# Side-chain requirements of an antibody Fv directed at ribosomal protein eL30

The target is large ribosomal subunit protein eL30 of *Saccharolobus solfataricus*: MIKVSEQQVSFEGELKSLLKTGKVIFGAKRAIKYIKLSKVKMVIVASTLRGDLKQDIMHYAKLSNIPVYEYKGSGWDLGTLCGKPFMISTISIIDEGDSKILDIIKER

The starting antibody Fv is: VH: QVQLVQSGAEVKKPGASVKVSCKASGYTFTDLYMHWVRQAPGQGLEWMGYISPRKGEAKYNEKFKGKATMTSDTSASTAYMELSSLRSDDTAVYYCARGESTYFALDYWGQGTTVTVSS VL: DIVMTQSPSTLSASVGDRVTITCKASQSVLPFLAWYQQKPGKAPKLLISDATTLQSGVPSRFSGSGSGTEFTLTISSLQPDDFATYFCQQSLEYPYTFGQGTKLEIK

Backbone model:
């Protein structure tokens, strides 16, 4: 039995840590660009990401063996978690910094 | 107000070591990486590495592995860089600089510490 | 390593001139492109982050632009205080790398 509440708490805490010392890029088009350049370790997508962009991200991430984490909330929820006054549909992780955000996928 | 204050100038002989300090104030020291940048006389800027005060872990530019050791003391809000086995080509100004969290620009710099290595 | 190449290496100009300094990255680096100003005997000072965003306290005559791999720093009307060396820098990946610098001199 998977502890959904435990994983969600881990994601939010590690996201906050990621944003302090980690290197991230926002935006789906930039995500695709840097996935193709092999600079991305992981991608986070919000549930409201436009379907064509999500399809492209999943395609290129798969080709590059890059994990994609699908956040349950909207782009507004993700933006709020990031402390930003705007929607965030896509986060590309270039460097995890002090965070353990990359380990979230392993616990599934 | 963010401020980074470095230790004073050092004159050393070849083969000695030097430890430069960088005391931070005006922000939470463990929130951000502290970087070190070298500038040899008449030269440009060269990134040496950083220390994570929270983890106590450093990452080095390959060129300075074995030469530089970066540490921190969180209770004193101070970062340190030690240079070992000094040679004349280690003569430079050494800066500490804070990495900001959004674009990872170096937004605040120490005043620099001149290290002179001479016979 | 990402190579940052500035041009020109030295620029002579007069007060009131519009000057442009170019920085070319060996690969895409946005949004991790910064510009610094350094005066003799002083530490570098951050002017611009994200290629276009002025730091607080930086005069509005400074501006940055660029996309892909090519970036510019522009001073719209040069003032005496602007004679310095300027560096671009990428922070996309380690090691961070700086351009070689552009020395802006009075003519």
């Amino acid at each position: 039995m998977i502890k959904v509440s435990e994983q969600q708490v881990s994601f939010e805490g590690e996201l906050k840590s990621l944003l302090k010392t980690g290197k991230v890029i926002f935006g789906a088009k930039r995500a695709i660009k840097y996935i193709k350049l092999s600079k991305v370790k992981m991608v986070i997508v919000a549930s409201t990401l436009r379907g064509d962009l999500k399809q492209d991200i999943m395609h290129y991430a798969k080709l590059s063996n890059i994990p994609v984490y699908e956040y349950k909330g909207s782009g507004w929820d993700l933006g709020t978690l990031c402390g930003k006054p705007f929607m965030i549909s896509t986060i590309s992780i270039i460097d995890e910094g002090d965070s353990k955000i990359l380990d979230i996928i392993k616990e599934r | 107000q963010v401020q980074l204050v470095q230790s004073g100038a050092e004159v050393k002989k070849p083969g000695a070591s030097v430890k430069v300090s960088c005391k931070a104030s005006g922000y939470t020291f463990t929130d951000l990486y502290m970087h070190w940048v070298r500038q040899a006389p008449g030269q440009g800027l060269e990134w040496m590495g950083y220390i994570s005060p929270r983890k106590g872990e450093a990452k080095y530019n390959e060129k300075f592995k074995g030469k530089a050791t970066m540490t921190s003391d969180t209770s004193a809000s101070t970062a340190y860089m030690e240079l070992s086995s000094l040679r004349s080509d280690d003569t430079a100004v050494y800066y500490c600089a804070r990495g900001e969290s959004t674009y990872f620009a170096l937004d605040y710099w120490g005043q620099g510490t001149t290290v002179t290595v001479s016979s | 390593d990402i190579v940052m190449t500035q041009s020109p290496s030295t620029l002579s100009a007069s007060v009131g001139d519009r000057v442009t300094i170019t920085c070319k990255a060996s690969q895409s680096v946005l949004p991790f492109l910064a510009w610094y100003q350094q005066k003799p005997g002083k530490a570098p000072k951050l002017l611009i982050s994200d290629a276009t965003t002025l730091q607080s306290g930086v005069p509005s005559r400074f501006s940055g632009s660029g996309s892909g791999t090519e970036f510019t720093l522009t001073i719209s009307s040069l003032q005496p205080d602007d004679f310095a060396t300027y560096f671009c820098q990428q922070s996309l990946e380690y090691p961070y790398t700086f351009g070689q610098g552009t020395k802006l001199e009075i003519k």

Residues are numbered sequentially along each chain. All structures and binding effects described here are computational predictions, not measurements.

The site is rich in lysine. It centres on target Leu19 to Ile25, where a helix turns into a strand and presents Lys20 and Lys23. The heavy chain meets target Lys20 to Lys23 and the loop residue Asp98. The light chain shares target Lys23 and reaches Ile25, helical Lys33 and Tyr34, and Lys39 in a loop. Each variant is built on and compared with the incumbent, the best design so far.

## 1. Heavy-chain R54K / light-chain F32Y

For the R54K/F32Y variant, predicted binding deteriorates sharply. In the incumbent, heavy-chain Arg54 grazes target Asp98, while light-chain Phe32 rests against target Lys23 and Ile25. Lysine keeps the charge without the guanidinium group, and tyrosine adds a hydroxyl. No reliable complex emerges, and either mutation could be responsible.

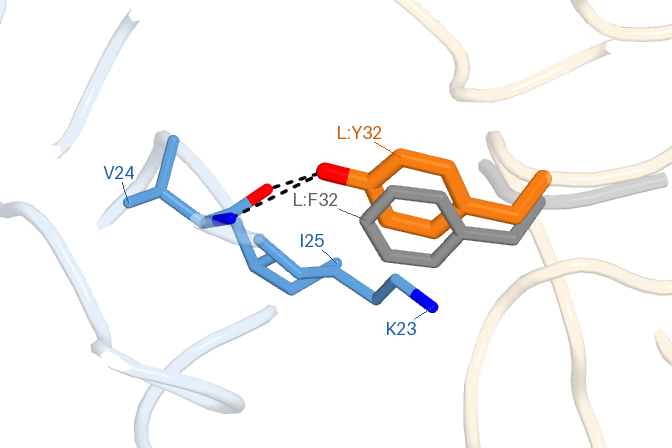
Light-chain F32Y, with the old side chain in gray, the new one in orange, and target Lys23, Val24 and Ile25 in blue. Each close-up shows one of several predicted models, with close polar atoms joined by dashes; the text goes by what most predictions agree on, which may be fewer bonds.

## 2. Heavy-chain T102V / light-chain S91T

In the predictions, T102V/S91T appears neutral. Heavy-chain Thr102 only brushes target Lys84, and valine makes similarly marginal contacts around target Leu19 to Val24. Light-chain residue 91 hydrogen-bonds to target Lys23 through its backbone, which may explain why either side chain serves. The starting design remains the incumbent.

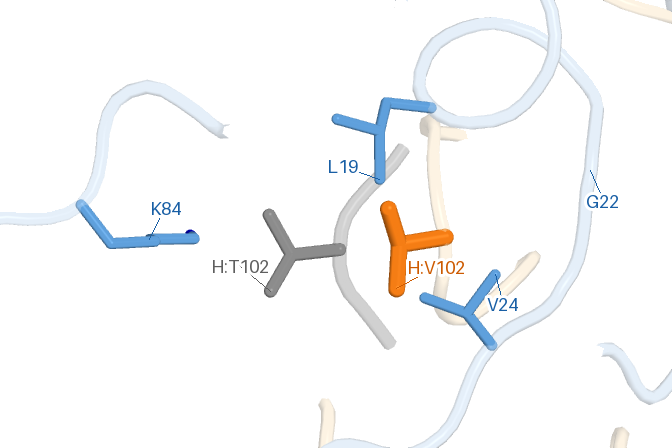
Heavy-chain T102V with target Leu19, Gly22, Val24 and Lys84.

## 3. Heavy-chain D31W/R54T

D31W/R54T is predicted to make the Fv bind far worse. Tryptophan cannot form the salt bridge that joins heavy-chain Asp31 to target Lys20, and threonine removes a positive charge near target Asp98. Either loss might matter, but the variant cannot be placed on the target with confidence.

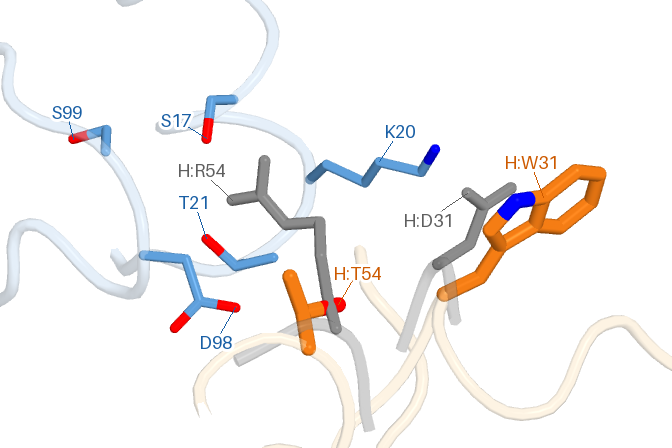
Heavy-chain D31W/R54T with target Lys20, Thr21 and Asp98.

## 4. Heavy-chain R54Y / light-chain L92M

Against the incumbent, R54Y/L92M is computed to bind much more weakly. Both original residues make only slight contacts: heavy-chain Arg54 with target Asp98, and light-chain Leu92 with target Lys23, Tyr34 and Ile94. These do not explain the loss of a credible binding mode. All three variants that replace heavy-chain Arg54 fare badly, although each carries a second mutation.

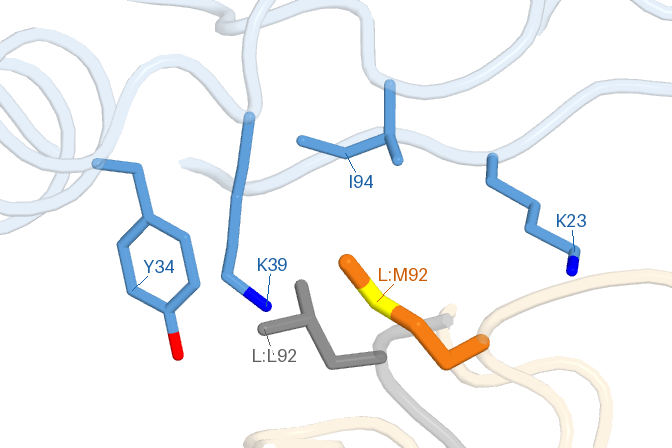
Light-chain L92M with target Lys23, Tyr34, Lys39 and Ile94.

## 5. Light-chain Y96D

With Y96D in place, the modelled Fv plausibly binds better. Tyr96, in CDR-L3, hydrogen-bonds to target Lys23. The shorter aspartate scarcely reaches that lysine, against which light-chain Tyr94 now packs. No new salt bridge appears, so the gain may reflect this repacking or a longer-range attraction to the basic surface. Y96D is carried forward.

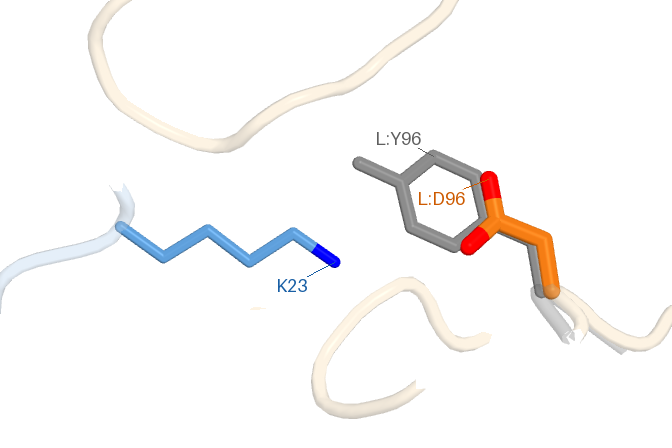
Light-chain Y96D with target Lys23.

## 6. Light-chain L92Q

With L92Q, the Fv falls far below the incumbent in predicted binding. In the new incumbent, light-chain Leu92 lies against the ring of target Tyr34. Glutamine puts a polar amide there, and no dependable complex results. Because the mutation stands alone, it suggests that this contact needs a nonpolar side chain.

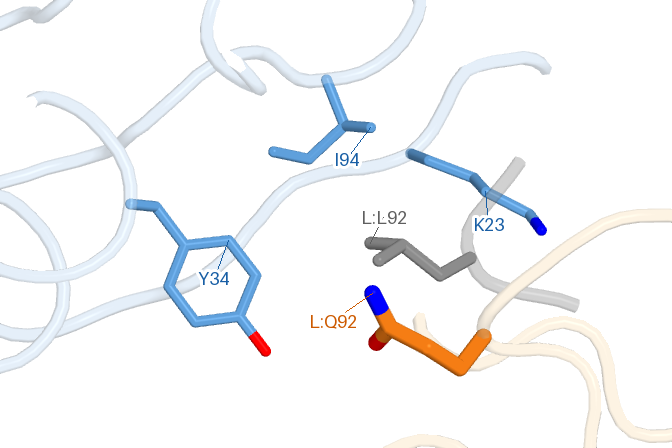
Light-chain L92Q with target Lys23, Tyr34 and Ile94.

## 7. Light-chain Q27W

For the Q27W variant, predicted binding is essentially unchanged. Light-chain Gln27 hydrogen-bonds to target Lys39, whereas tryptophan packs against it, joined by light-chain Leu92. Lysine offers both a charged tip and an aliphatic stem, so one kind of contact may substitute for the other. The mutation is not retained.

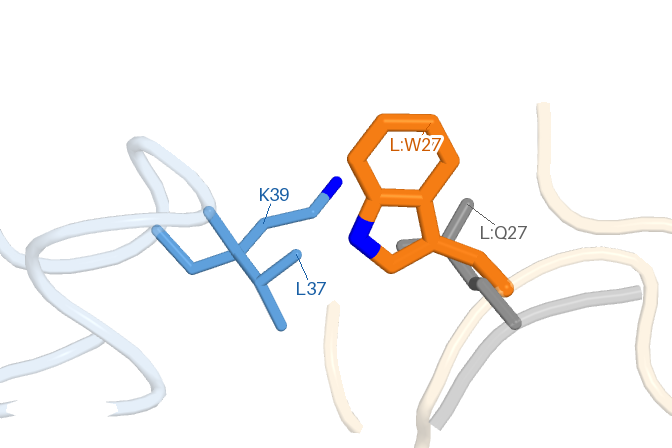
Light-chain Q27W with target Leu37 and Lys39.

## 8. Light-chain F32W

By computation, F32W appears to compromise binding severely. Light-chain Phe32 covers target Lys23 and Ile25 on the central strand, but with tryptophan the Fv finds no well-defined position. The site seems sensitive to shape, and the larger indole probably fits it poorly.

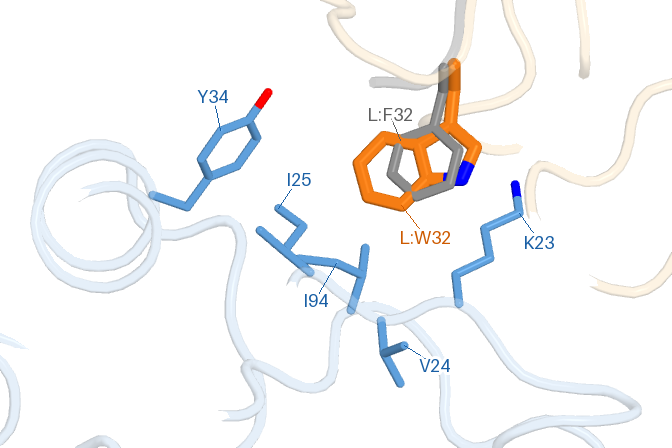
Light-chain F32W with target Lys23, Ile25, Tyr34 and Ile94.

## 9. Heavy-chain Y33N / light-chain F32M

Y33N/F32M is expected to leave the Fv binding much as before. Flexible methionine preserves the packing of light-chain Phe32 on target Lys23 and Ile25, so a ring seems dispensable there. Heavy-chain Asn33 still meets target Thr21 but loses the tyrosine's packing and hydrogen bonds with target Asp98. New contacts may compensate, including heavy-chain Arg54 against target Asp98 and a hydrogen bond from heavy-chain Ser101 to the backbone of target Lys20. The incumbent stands.

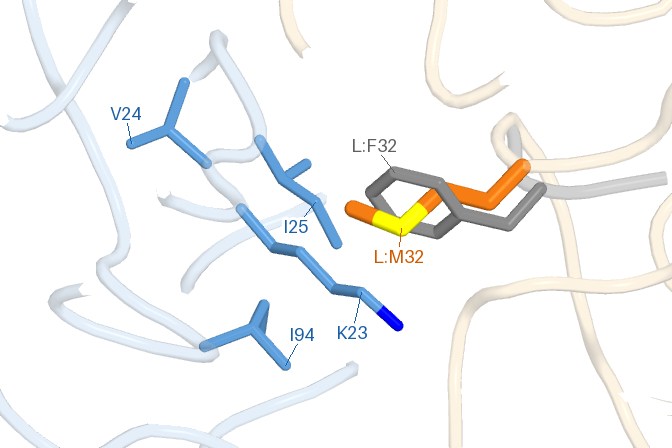
Light-chain F32M with target Lys23, Val24, Ile25 and Ile94.

## 10. Heavy-chain D31E / light-chain Y94E

Relative to the incumbent, D31E/Y94E is roughly equivalent in predicted binding. Heavy-chain Glu31 preserves the salt bridge to target Lys20. Light-chain Glu94 replaces tyrosine packing on target Lys23 with a salt bridge, while light-chain Gln27 loses its hydrogen bond to target Lys39. The added ion pair comes with no net advantage, and neither mutation is kept.

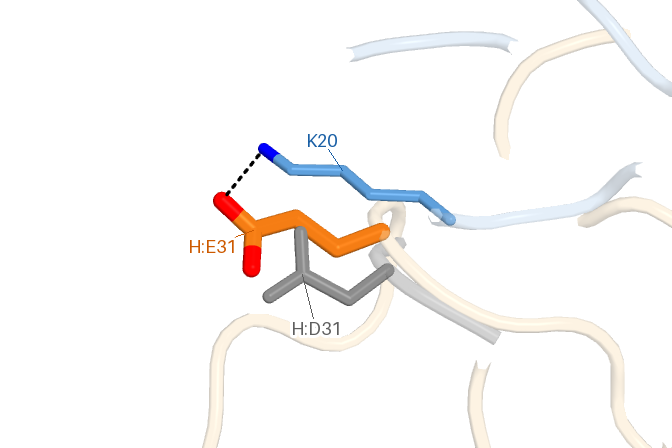
Heavy-chain D31E with target Lys20.

## 11. Heavy-chain Y33H/S52I

With Y33H/S52I in place, the modelled Fv plausibly binds far worse. Heavy-chain Tyr33 and Ser52 both hydrogen-bond to target Asp98, and the variant yields no trustworthy interface. Since variant 9 tolerates losing the tyrosine, suspicion falls on the bulky, nonpolar isoleucine, although its effect is not isolated.

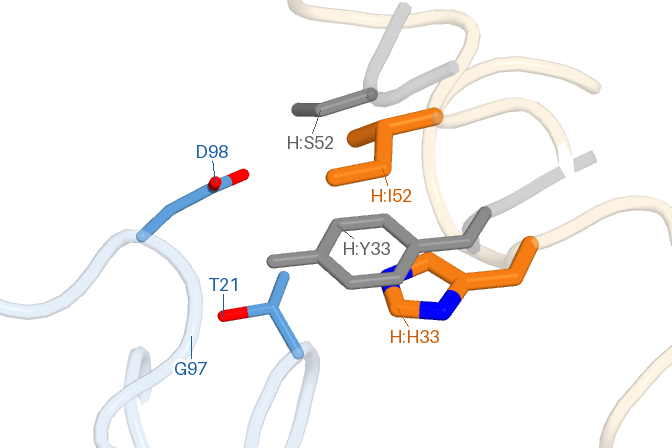
Heavy-chain Y33H/S52I with target Thr21, Gly97 and Asp98.

## 12. Heavy-chain D31Q / light-chain F32I

Carrying D31Q/F32I, the Fv is predicted to underperform the incumbent by a wide margin. Glutamine removes the charge paired with target Lys20, and β-branched isoleucine may fit target Lys23 and Ile25 less readily than phenylalanine or methionine. The complex is too uncertain to distinguish these explanations.

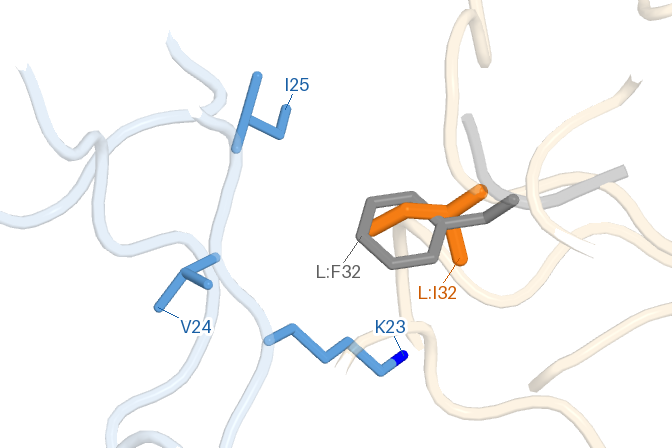
Light-chain F32I with target Lys23, Val24 and Ile25.

## 13. Light-chain P31I

For the P31I variant, computed binding stays about the same. Isoleucine, like proline, offers a nonpolar surface to target Ile25. Among other shifts, heavy-chain Thr102 gains a backbone hydrogen bond with target Val24, and light-chain Gln27 loses its bond to target Lys39. The changes apparently balance, and P31I is not kept.

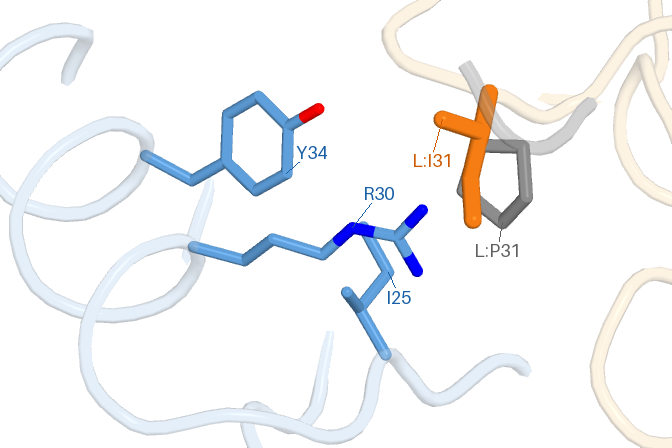
Light-chain P31I with target Ile25, Arg30 and Tyr34.

## 14. Heavy-chain T102E/F104Q

In the predictions, T102E/F104Q appears to boost binding greatly. Whereas heavy-chain Thr102 hardly reaches target Lys84, Glu102 forms a salt bridge with it. The glutamate also packs against target Leu19, Val24 and Phe26, making backbone-to-backbone hydrogen bonds with the first two. Heavy-chain Gln104 stays on target Lys23 but gives up the phenylalanine's contacts with target Thr21 and Gly22.

Glutamate offers reach and charge that the valine of variant 2 lacks, but the gain can be assigned only to the pair. Both CDR-H3 mutations pass into the new incumbent.

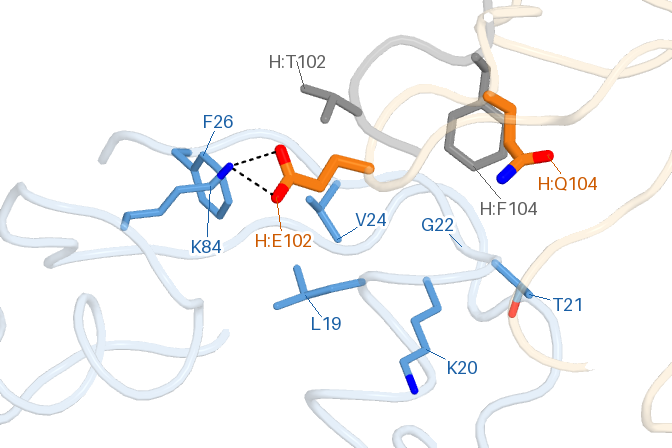
Heavy-chain T102E/F104Q with target Leu19, Thr21, Gly22, Val24, Phe26 and Lys84.

## 15. Heavy-chain S52Y / light-chain D96W

S52Y/D96W is predicted to make the Fv bind much worse. Large aromatics replace heavy-chain Ser52, which hydrogen-bonds to target Asp98, and light-chain Asp96, which lies near target Lys23. No convincing placement survives. Crowding at either position, or the lost negative charge, could account for this.

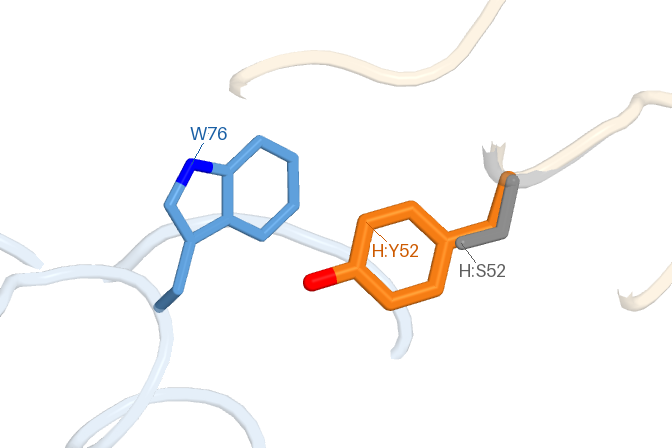
Heavy-chain S52Y with target Trp76, the old binder superimposed on the new pose.

## 16. Heavy-chain S101A/Q104N

Against the incumbent, S101A/Q104N is slightly stronger in predicted binding. Heavy-chain Ala101 packs against target Lys20, which serine only skims. Heavy-chain Asn104 exchanges glutamine's packing for hydrogen bonds to target Lys23 and the backbone of target Gly22, and light-chain Leu92 settles against target Ile94. Heavy-chain Glu102 loses its hold on target Val24 and Phe26, perhaps limiting the gain. Both mutations are retained.

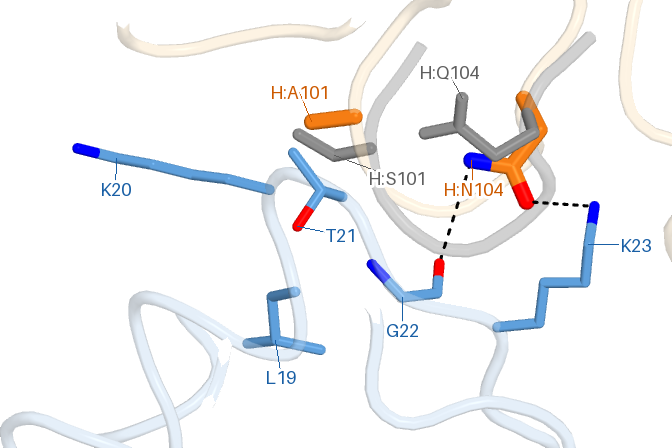
Heavy-chain S101A/Q104N with target Leu19 to Lys23.

## The best design and what the predictions favor

The best design overall is: VH: QVQLVQSGAEVKKPGASVKVSCKASGYTFTDLYMHWVRQAPGQGLEWMGYISPRKGEAKYNEKFKGKATMTSDTSASTAYMELSSLRSDDTAVYYCARGEAEYNALDYWGQGTTVTVSS VL: DIVMTQSPSTLSASVGDRVTITCKASQSVLPFLAWYQQKPGKAPKLLISDATTLQSGVPSRFSGSGSGTEFTLTISSLQPDDFATYFCQQSLEYPDTFGQGTKLEIK

It combines heavy-chain S101A/T102E/F104N with light-chain Y96D. Its interface is confidently modelled, and it is predicted to bind far better than the starting Fv.

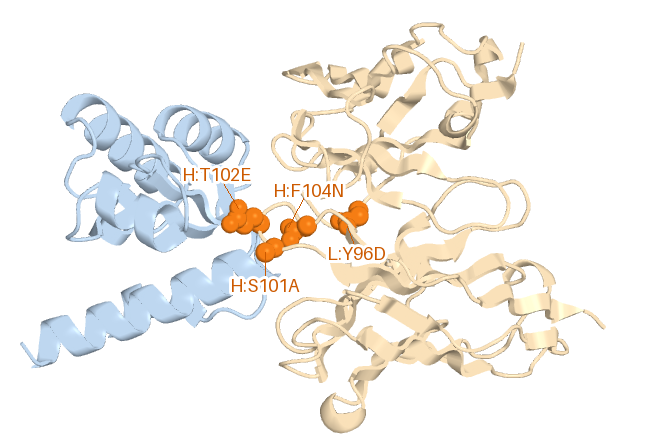
The whole final complex, with the target in pale blue, the binder in pale orange and side chains that differ from the start as orange spheres.

The predictions favor acidic side chains near the target's lysines: heavy-chain Asp31 or Glu31 at Lys20, heavy-chain Glu102 at Lys84, and light-chain Asp96 near Lys23. Along target Lys20 to Lys23, they favor a small residue at heavy-chain 101 and a short amide at heavy-chain 104, although all CDR-H3 evidence comes from paired mutations.

They also favor well-fitted nonpolar packing, with phenylalanine or possibly methionine at light-chain 32 against target Lys23 and Ile25, and leucine at light-chain 92 against target Tyr34 and Ile94. Light-chain positions 27 and 31 appear more tolerant.

The clearest substitutions to avoid are tryptophan at light-chain 32 and glutamine at light-chain 92. Paired mutations argue, less firmly, against replacing heavy-chain Arg54, removing the charge at heavy-chain 31, or placing bulky residues at heavy-chain 52 or light-chain 96.